Side-chain replacements in a 79-residue minibinder for an acyl carrier protein

The target is an acyl carrier protein from Nocardioides.

Target sequence: MQDRVEQIVREFVARVKPEAGEVAVETPLYADGVGLDSLEAAELSAVLEDEFGTDPFQGETMPETLSDIVSFYATA

Starting binder sequence, the first reference: SEKEILKEMEEALINGAENLIERIKEIKDPEIVQKLPAAVRFLKKLVKKMIETEDVKVKLKIIDVIKALLEEVIKELEQ

Folding the sequences together gives this model.
């Protein structure tokens, strides 16, 4: 499951931010790192909920890195 | 106080979000209608999460994302 979560998020980032290149698990997803804007975050939220049935953006914390998203599904 | 400032920011964001959601409901352009449903759904989720969150650090992060989302949606509507 963790490998699929990473793959889906990385594929999403490659589609919307092809300039980002390699996305490390600790790299911030927003302005400090990958540079996803809020519309892209909304789309990512929808993609993840569609694929896995739950949405890490609705969890108790706000995910900020790929690692945060992976950890959400690891403990679900 | 800090809590009063946060409450004023929350009220402004709730009002702005409600107003923007109503504007989106009136749009009949299929391209715009198709792009924004994820944004509206996300906005509603973030506002609810902001209201339910008591940790100031987490709440401020949510507030920042809501502000950015409102700005991005407004830009899409005004193109």
């Amino acid at each position: 499951m963790q490998d699929r979560v990473e793959q889906i998020v990385r594929e999403f980032v490659a589609r919307v931010k092809p300039e980002a290149g390699e996305v490390a698990v600790e790299t911030p997803l927003y302005a400090d790192g990958v540079g996803l804007d809020s519309l892209e975050a909304a789309e990512l939220s929808a993609v993840l909920e569609d694929e896995f049935g739950t949405d890490p953006f609705q969890g108790e914390t706000m995910p900020e890195t790929l690692s945060d998203i992976v950890s959400f599904y690891a403990t679900a | 106080s800090e809590k009063e400032i946060l409450k004023e920011m929350e009220e402004a964001l709730i009002n702005g979000a409600e107003n923007l959601i109503e504007r989106i409901k009136e749009i009949k352009d299929p391209e715009i209608v198709q792009k924004l449903p994820a944004a509206v759904r996300f906005l509603k989720k973030l506002v609810k999460k902001m209201i339910e969150t008591e940790d100031v650090k987490v709440k401020l992060k949510i507030i920042d994302v809501i502000k950015a989302l409102l700005e991005e949606v407004i830009k899409e509507l005004e193109q």

The structures and the effects described here are all computed by a structural model; they are likely, but no experiment has verified them.

1. K61→H/L69→A, both on binder helix 3, is predicted to be harmful, and the starting design remains the reference. In the reference, K61 forms a salt bridge with target E64 and lies against it, while L69 rests on target S38 and hydrogen-bonds to it through its own backbone. With both replacements the model finds no dependable placement at the target, so the new contacts cannot be read. Histidine is largely uncharged at neutral pH and alanine is much smaller than leucine, so both contacts may weaken; the pair does not show which matters more.

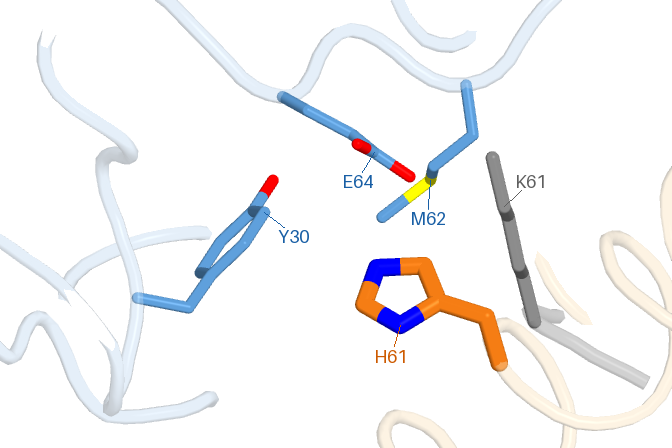
Close-up of K61→H with target residues Y30, M62 and E64; the old side chain is gray, the new one orange and the target's residues blue. Here and below, any dashes link polar atoms that lie close in one sampled model; only those that persist from model to model count as bonds in the text.

2. A38→G/R41→K, on binder helix 2, is predicted to be harmful, and the reference is unchanged. R41 forms a salt bridge with target E49, and A38 makes only slight contact with target A42. The variant is not placed reliably, so neither contact can be followed. Lysine keeps the positive charge of arginine, and glycine removes only a small methyl group, so the contacts do not explain the result.

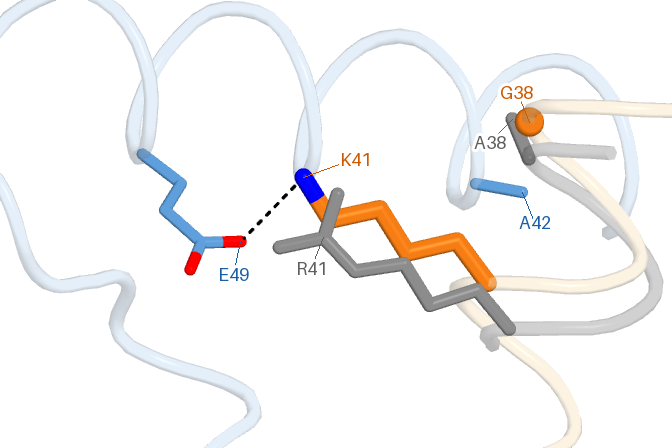
Close-up of R41→K and A38→G with target residues A42 and E49.

3. V65→H/L69→Y, on binder helix 3, is predicted to be harmful; the starting design is kept. V65 only grazes target S38, whereas L69 lies against that serine and bonds to it through its backbone. Once both are replaced, the predicted complex is too uncertain to show what H65 and Y69 touch. Both new side chains are larger and more polar than the ones they replace, which may suit this surface poorly, though the separate effects remain unknown.

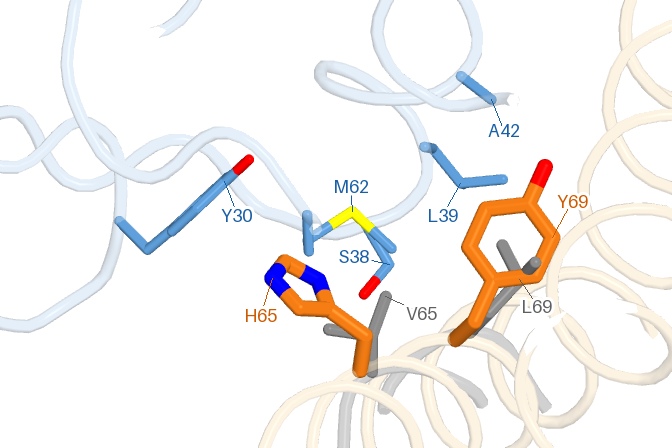
Close-up of L69→Y and V65→H with target residues Y30, S38, L39, A42 and M62.

4. A38→Q/K49→L, on binder helix 2, is predicted to be harmful, so neither replacement is carried forward. The K49 side chain hydrogen-bonds to the backbone of target F57, G59 and T61, all in one loop, while A38 has little contact beyond a light touch on target A42. The variant has no settled position at the target. A likely contributor is that a leucine side chain cannot form hydrogen bonds, so those made by K49 would be lost; any part played by Q38 is not separated.

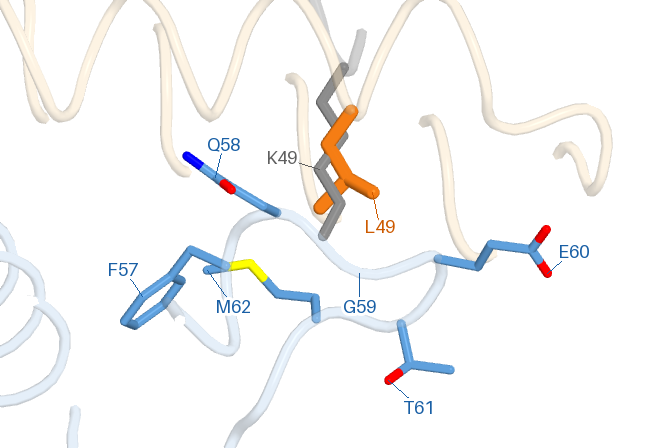
Close-up of K49→L with target residues F57, Q58, G59, E60, T61 and M62.

5. L69→F/E72→Y, on binder helix 3, is predicted to be harmful, and the reference stands. L69 contacts target S38 with its side chain and its backbone. E72 lies on target L39 but also sits close to target D37, which carries the same negative charge. Tyrosine removes that clash of charges, yet the pair does not yield a reliable complex. Two bulky aromatic rings may be too large for this stretch of the interface, an inference that applies to the pair and not to either residue alone.

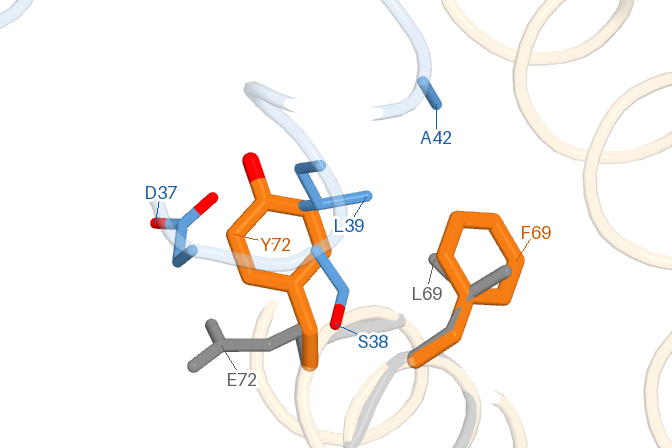
Close-up of E72→Y and L69→F, laid onto the earlier design's pose, with target residues D37, S38, L39 and A42.

6. K45→N/L69→M, which joins a change on binder helix 2 to one on helix 3, is predicted to be harmful. The reference does not change. K45 forms salt bridges with target E49 and D55 and also lies against target Q58; L69 holds its place beside target S38. No trustworthy contacts are available for the variant. Asparagine is uncharged and cannot replace the salt bridges, which may account for some of the loss. Methionine is nonpolar like leucine, so its share is harder to judge.

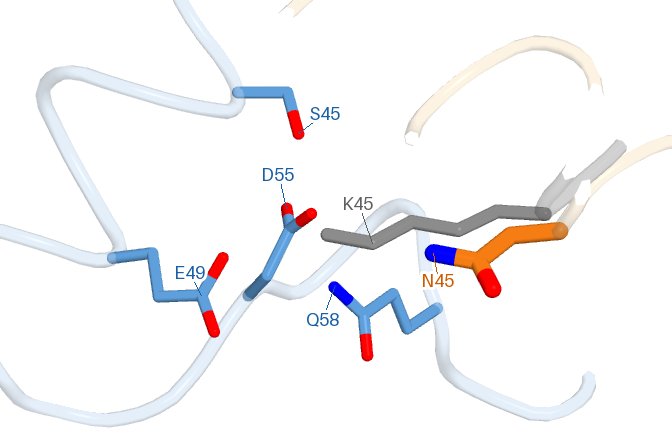
Close-up of K45→N with target residues S45, E49, D55 and Q58.

7. K49→E/L69→D, on binder helices 2 and 3, is predicted to be harmful, and both positions keep their original residues. K49 supplies side-chain hydrogen bonds to the backbone of target F57, G59 and T61, and L69 contacts target S38. The model gives the variant no clear position. Both replacements add negative charge facing a target surface that is already rich in acidic residues, so repulsion is a plausible cause, without showing which replacement costs more.

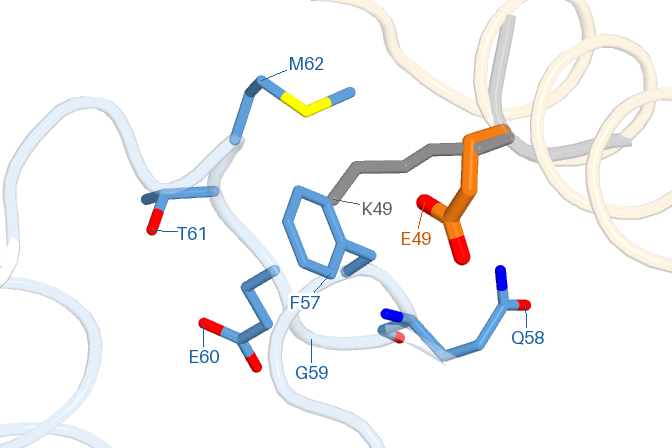
Close-up of K49→E, laid onto the earlier design's pose, with target residues F57, Q58, G59, E60, T61 and M62.

8. K61→R/L69→N, on binder helix 3, is predicted to be harmful, and the reference is retained. K61 pairs with target E64, and arginine would keep the positive charge needed for that. L69 lies on target S38, where asparagine offers a polar side chain in place of a nonpolar one. The variant's contacts are too uncertain to compare. The change in polarity at position 69 is a possible reason, but the two replacements are not tested apart.

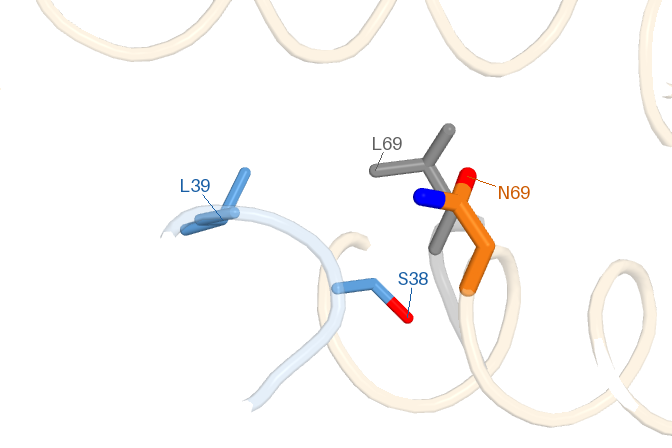
Close-up of L69→N with target residues S38 and L39.

9. K45→S/A68→Y, on binder helices 2 and 3, is predicted to be harmful; the starting design is still the reference. K45 bridges to target E49 and D55 and touches target Q58, while A68 has only a faint contact with target S38. The variant's arrangement at the target is unresolved. Serine is short and uncharged, so it cannot form the salt bridges of lysine, which may explain part of the effect. The much larger tyrosine could also contribute.

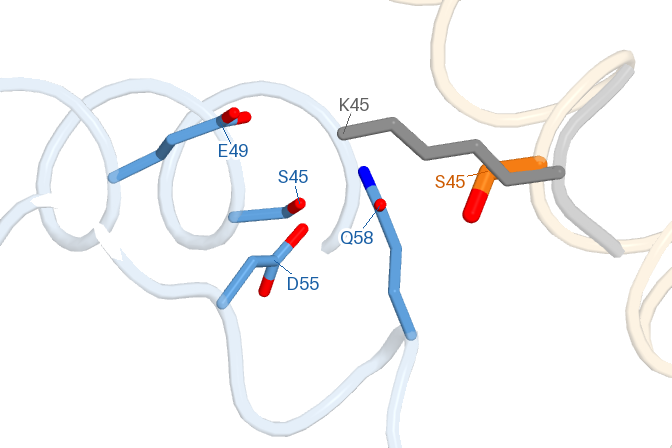
Close-up of K45→S with target residues S45, E49, D55 and Q58.

10. L46→K, a single replacement on binder helix 2, is predicted to be strongly helpful, and the variant becomes the reference. L46 lies on target M62; K46 instead hydrogen-bonds through its side chain to the backbone of target F57 and G59. K49 gives up its own bonds to those two residues. Elsewhere, R41 gains a salt bridge with target D50, A38 now rests on target E43, and F42 gains target M62 while losing target A41. The improvement belongs to this replacement, probably because lysine can bond to exposed backbone and carries a positive charge into an acidic site.

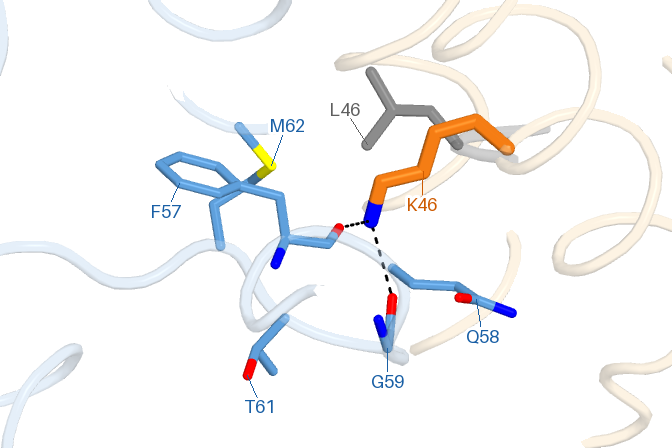
Close-up of L46→K with target residues F57, Q58, G59, T61 and M62.

11. V65→I/E72→Q, on binder helix 3, is predicted to be harmless, with no clear change, and the K46 design remains the reference. I65 keeps the contact of V65 with target M62, as might be expected of two similar nonpolar side chains. E72 sits near target D37, a like charge, and lies on target S38 and L39. Q72 is neutral; it lies against D37 and L39 but no longer S38. Relieving the repulsion brings no visible benefit in this pair.

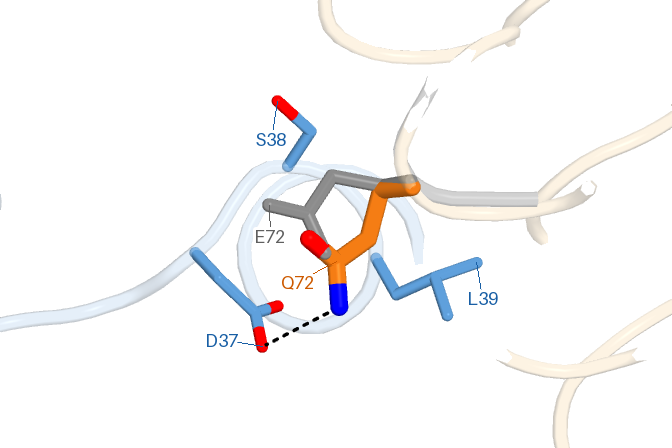
Close-up of E72→Q with target residues D37, S38 and L39.

12. K35→R/E72→Q, on binder helices 2 and 3, is predicted to be helpful, and both replacements enter the reference. K35 scarcely reaches target E43, whereas R35 forms a salt bridge with it and also lies on target L39. Q72 removes the like charge beside target D37 and contacts that residue, giving up S38 and L39. R41 also gains contact with target E49. The new salt bridge is a reasonable explanation, but the two replacements arrive together and the gain cannot be assigned to one.

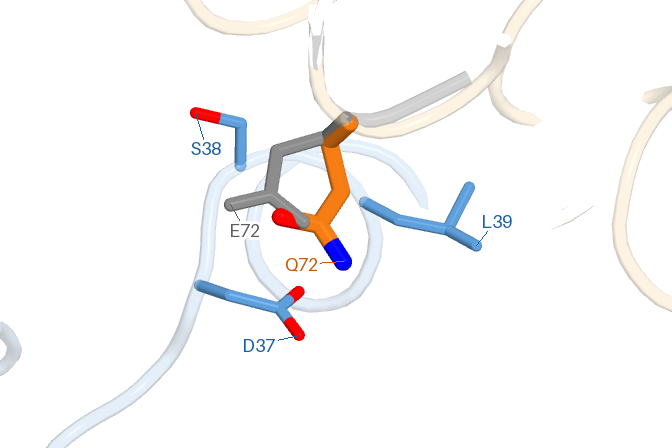
Close-up of E72→Q with target residues D37, S38 and L39.

13. V58→A/V65→I, on binder helix 3, is predicted to be harmless, neither better nor worse to any clear degree, so the reference keeps both valines. A58 still contacts target E60 despite its smaller side chain. I65 stays on target M62 and adds target T61. Elsewhere, Q72 gains a hydrogen bond to target D37, while K45 loses its contact with target Q58. These small gains and losses may offset each other.

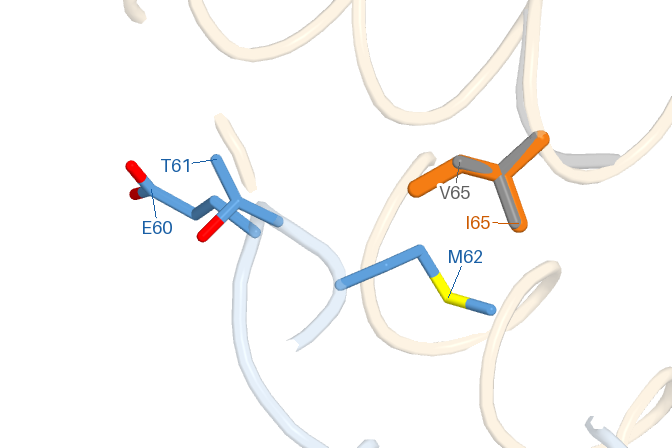
Close-up of V65→I with target residues E60, T61 and M62.

14. I5→E/K57→E, on binder helices 1 and 3, is predicted to be harmless, and the reference is not updated. Neither original residue has a steady contact with the target, and neither glutamate gains one. Even a reversal of charge at position 57 makes no clear difference, probably because both positions lie away from the interface.

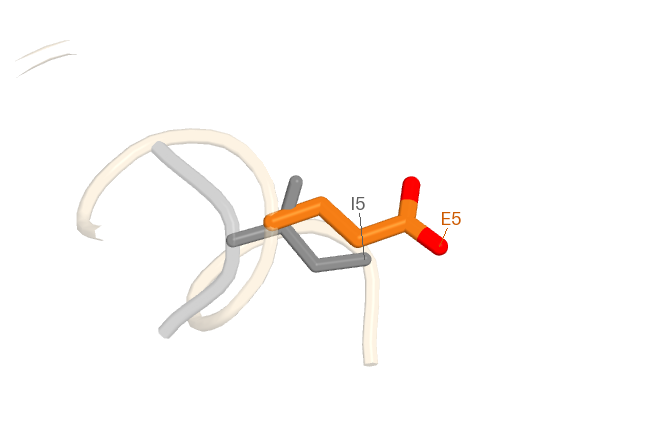
Close-up of I5→E, with no target residue close enough to be drawn.

15. I27→V/V65→I is predicted to be helpful, and both replacements are carried forward. Position 27 is in a binder loop and has no steady target contact before or after. On helix 3, I65 keeps the contact with target M62 that V65 makes. Elsewhere, R35 lies more closely on target E43, while K45 loses target Q58. These contacts do not clearly explain the gain, and V65→I shows no clear benefit in its pairings at steps 11 and 13, so the credit stays with the pair.

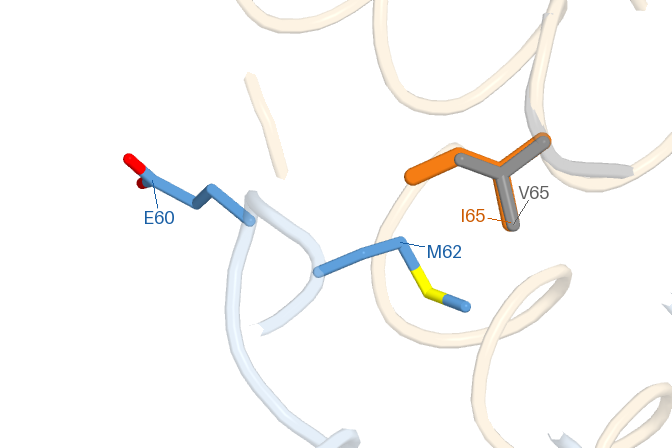
Close-up of V65→I with target residues E60 and M62.

16. K46→L/L69→Q, on binder helices 2 and 3, is predicted to be strongly harmful, and the reference is untouched. K46 hydrogen-bonds through its side chain to the backbone of target F57 and G59; leucine, the residue of the starting design, cannot. L69 lies on target S38, and glutamine is more polar there. The variant has no dependable placement. Loss of the K46 hydrogen bonds is a likely contributor, in keeping with step 10, but L69→Q may add to the harm.

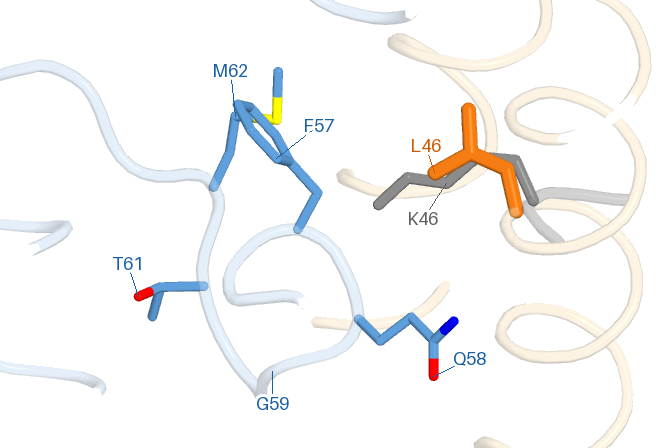
Close-up of K46→L with target residues F57, Q58, G59, T61 and M62.

17. R35→K/L69→F, on binder helices 2 and 3, is predicted to be strongly harmful, so R35 and L69 stay in the reference. R35 forms a salt bridge with target E43 and lies on target L39; K35 has only marginal contact with either. F69 keeps target S38 and adds target A42. Nearby, F42 loses target S45, and Q72 shifts from target D37 to S38. The lost salt bridge is the plainest candidate cause, although the larger aromatic ring at position 69 may also disturb its surroundings.

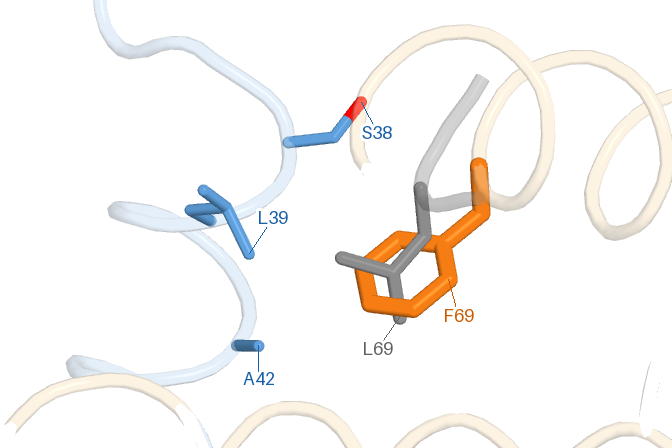
Close-up of L69→F with target residues S38, L39 and A42.

18. V58→A/E76→V, on binder helix 3, is predicted to be helpful, and both replacements join the reference. A58 keeps the contact of V58 with target E60. E76 lies on target L39 but places a negative charge near target D37; V76 has only a slight contact with L39. Removing the like charge may outweigh the lost contact. The pair does not isolate that effect, although V58→A brings no clear change alongside V65→I at step 13.

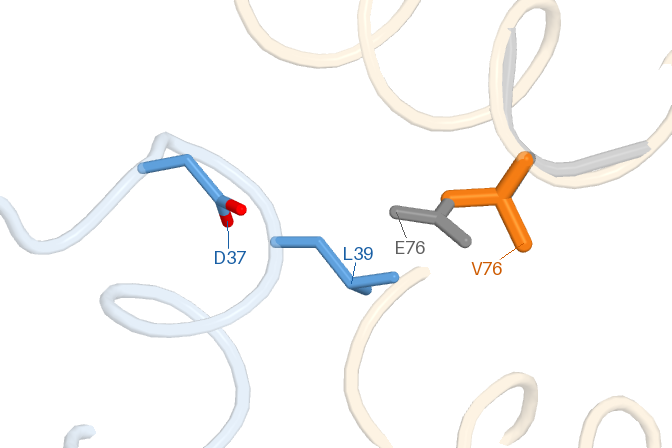
Close-up of E76→V with target residues D37 and L39.

The variant from step 18 is the best design overall and is predicted to be far better than the starting one. It carries I27→V, K35→R, L46→K, V58→A, V65→I, E72→Q and E76→V.

Final binder sequence: SEKEILKEMEEALINGAENLIERIKEVKDPEIVQRLPAAVRFLKKKVKKMIETEDVKAKLKIIDIIKALLEQVIKVLEQ

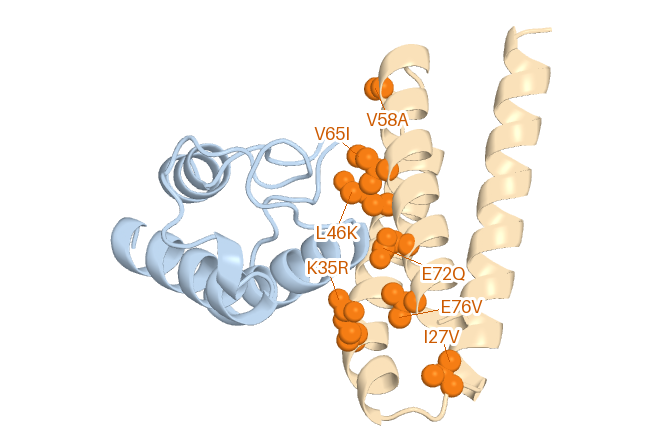
The whole final complex, with the target in pale blue, the binder in pale orange and the side chains that differ from the start as orange spheres.

What this target wants from a binder

The predictions favor a positively charged helix 2 facing the target's acidic residues. R35 pairs with target E43, R41 with E49 and D50, and K45 with E49 and D55. Arginine is favored over lysine at position 35 in both directions tested, though always beside another replacement. Uncharged residues at position 45 fare badly, also only in pairs. At position 41, even lysine accompanies a harmful result, for reasons that remain unclear.

The clearest lesson is at position 46. A lysine that can hydrogen-bond to the backbone of target F57 and G59 is strongly favored over leucine, and this replacement is tested alone. Nearby, K49 is best kept, since leucine and glutamate both appear in harmful pairs. F42, never replaced, supplies a nonpolar, aromatic contact with target A42, S45, F57 and M62.

On helix 3, leucine is the safest choice at position 69, beside target S38. Small, polar, acidic, aromatic and even methionine replacements all occur in harmful pairs, but none is tested alone. Isoleucine is tolerated at position 65, against target T61 and M62, and alanine at position 58, against E60. Near target D37, the predictions lean toward neutral residues in place of glutamate: glutamine at position 72 and valine at position 76. Tyrosine at position 72 appears only in a harmful pair.

The predictions advise against adding negative charge at the contact surface, removing the positive charges that meet the acidic residues, or placing bulky aromatic rings around position 69. Positions without target contact, such as 5 and 57, appear more forgiving.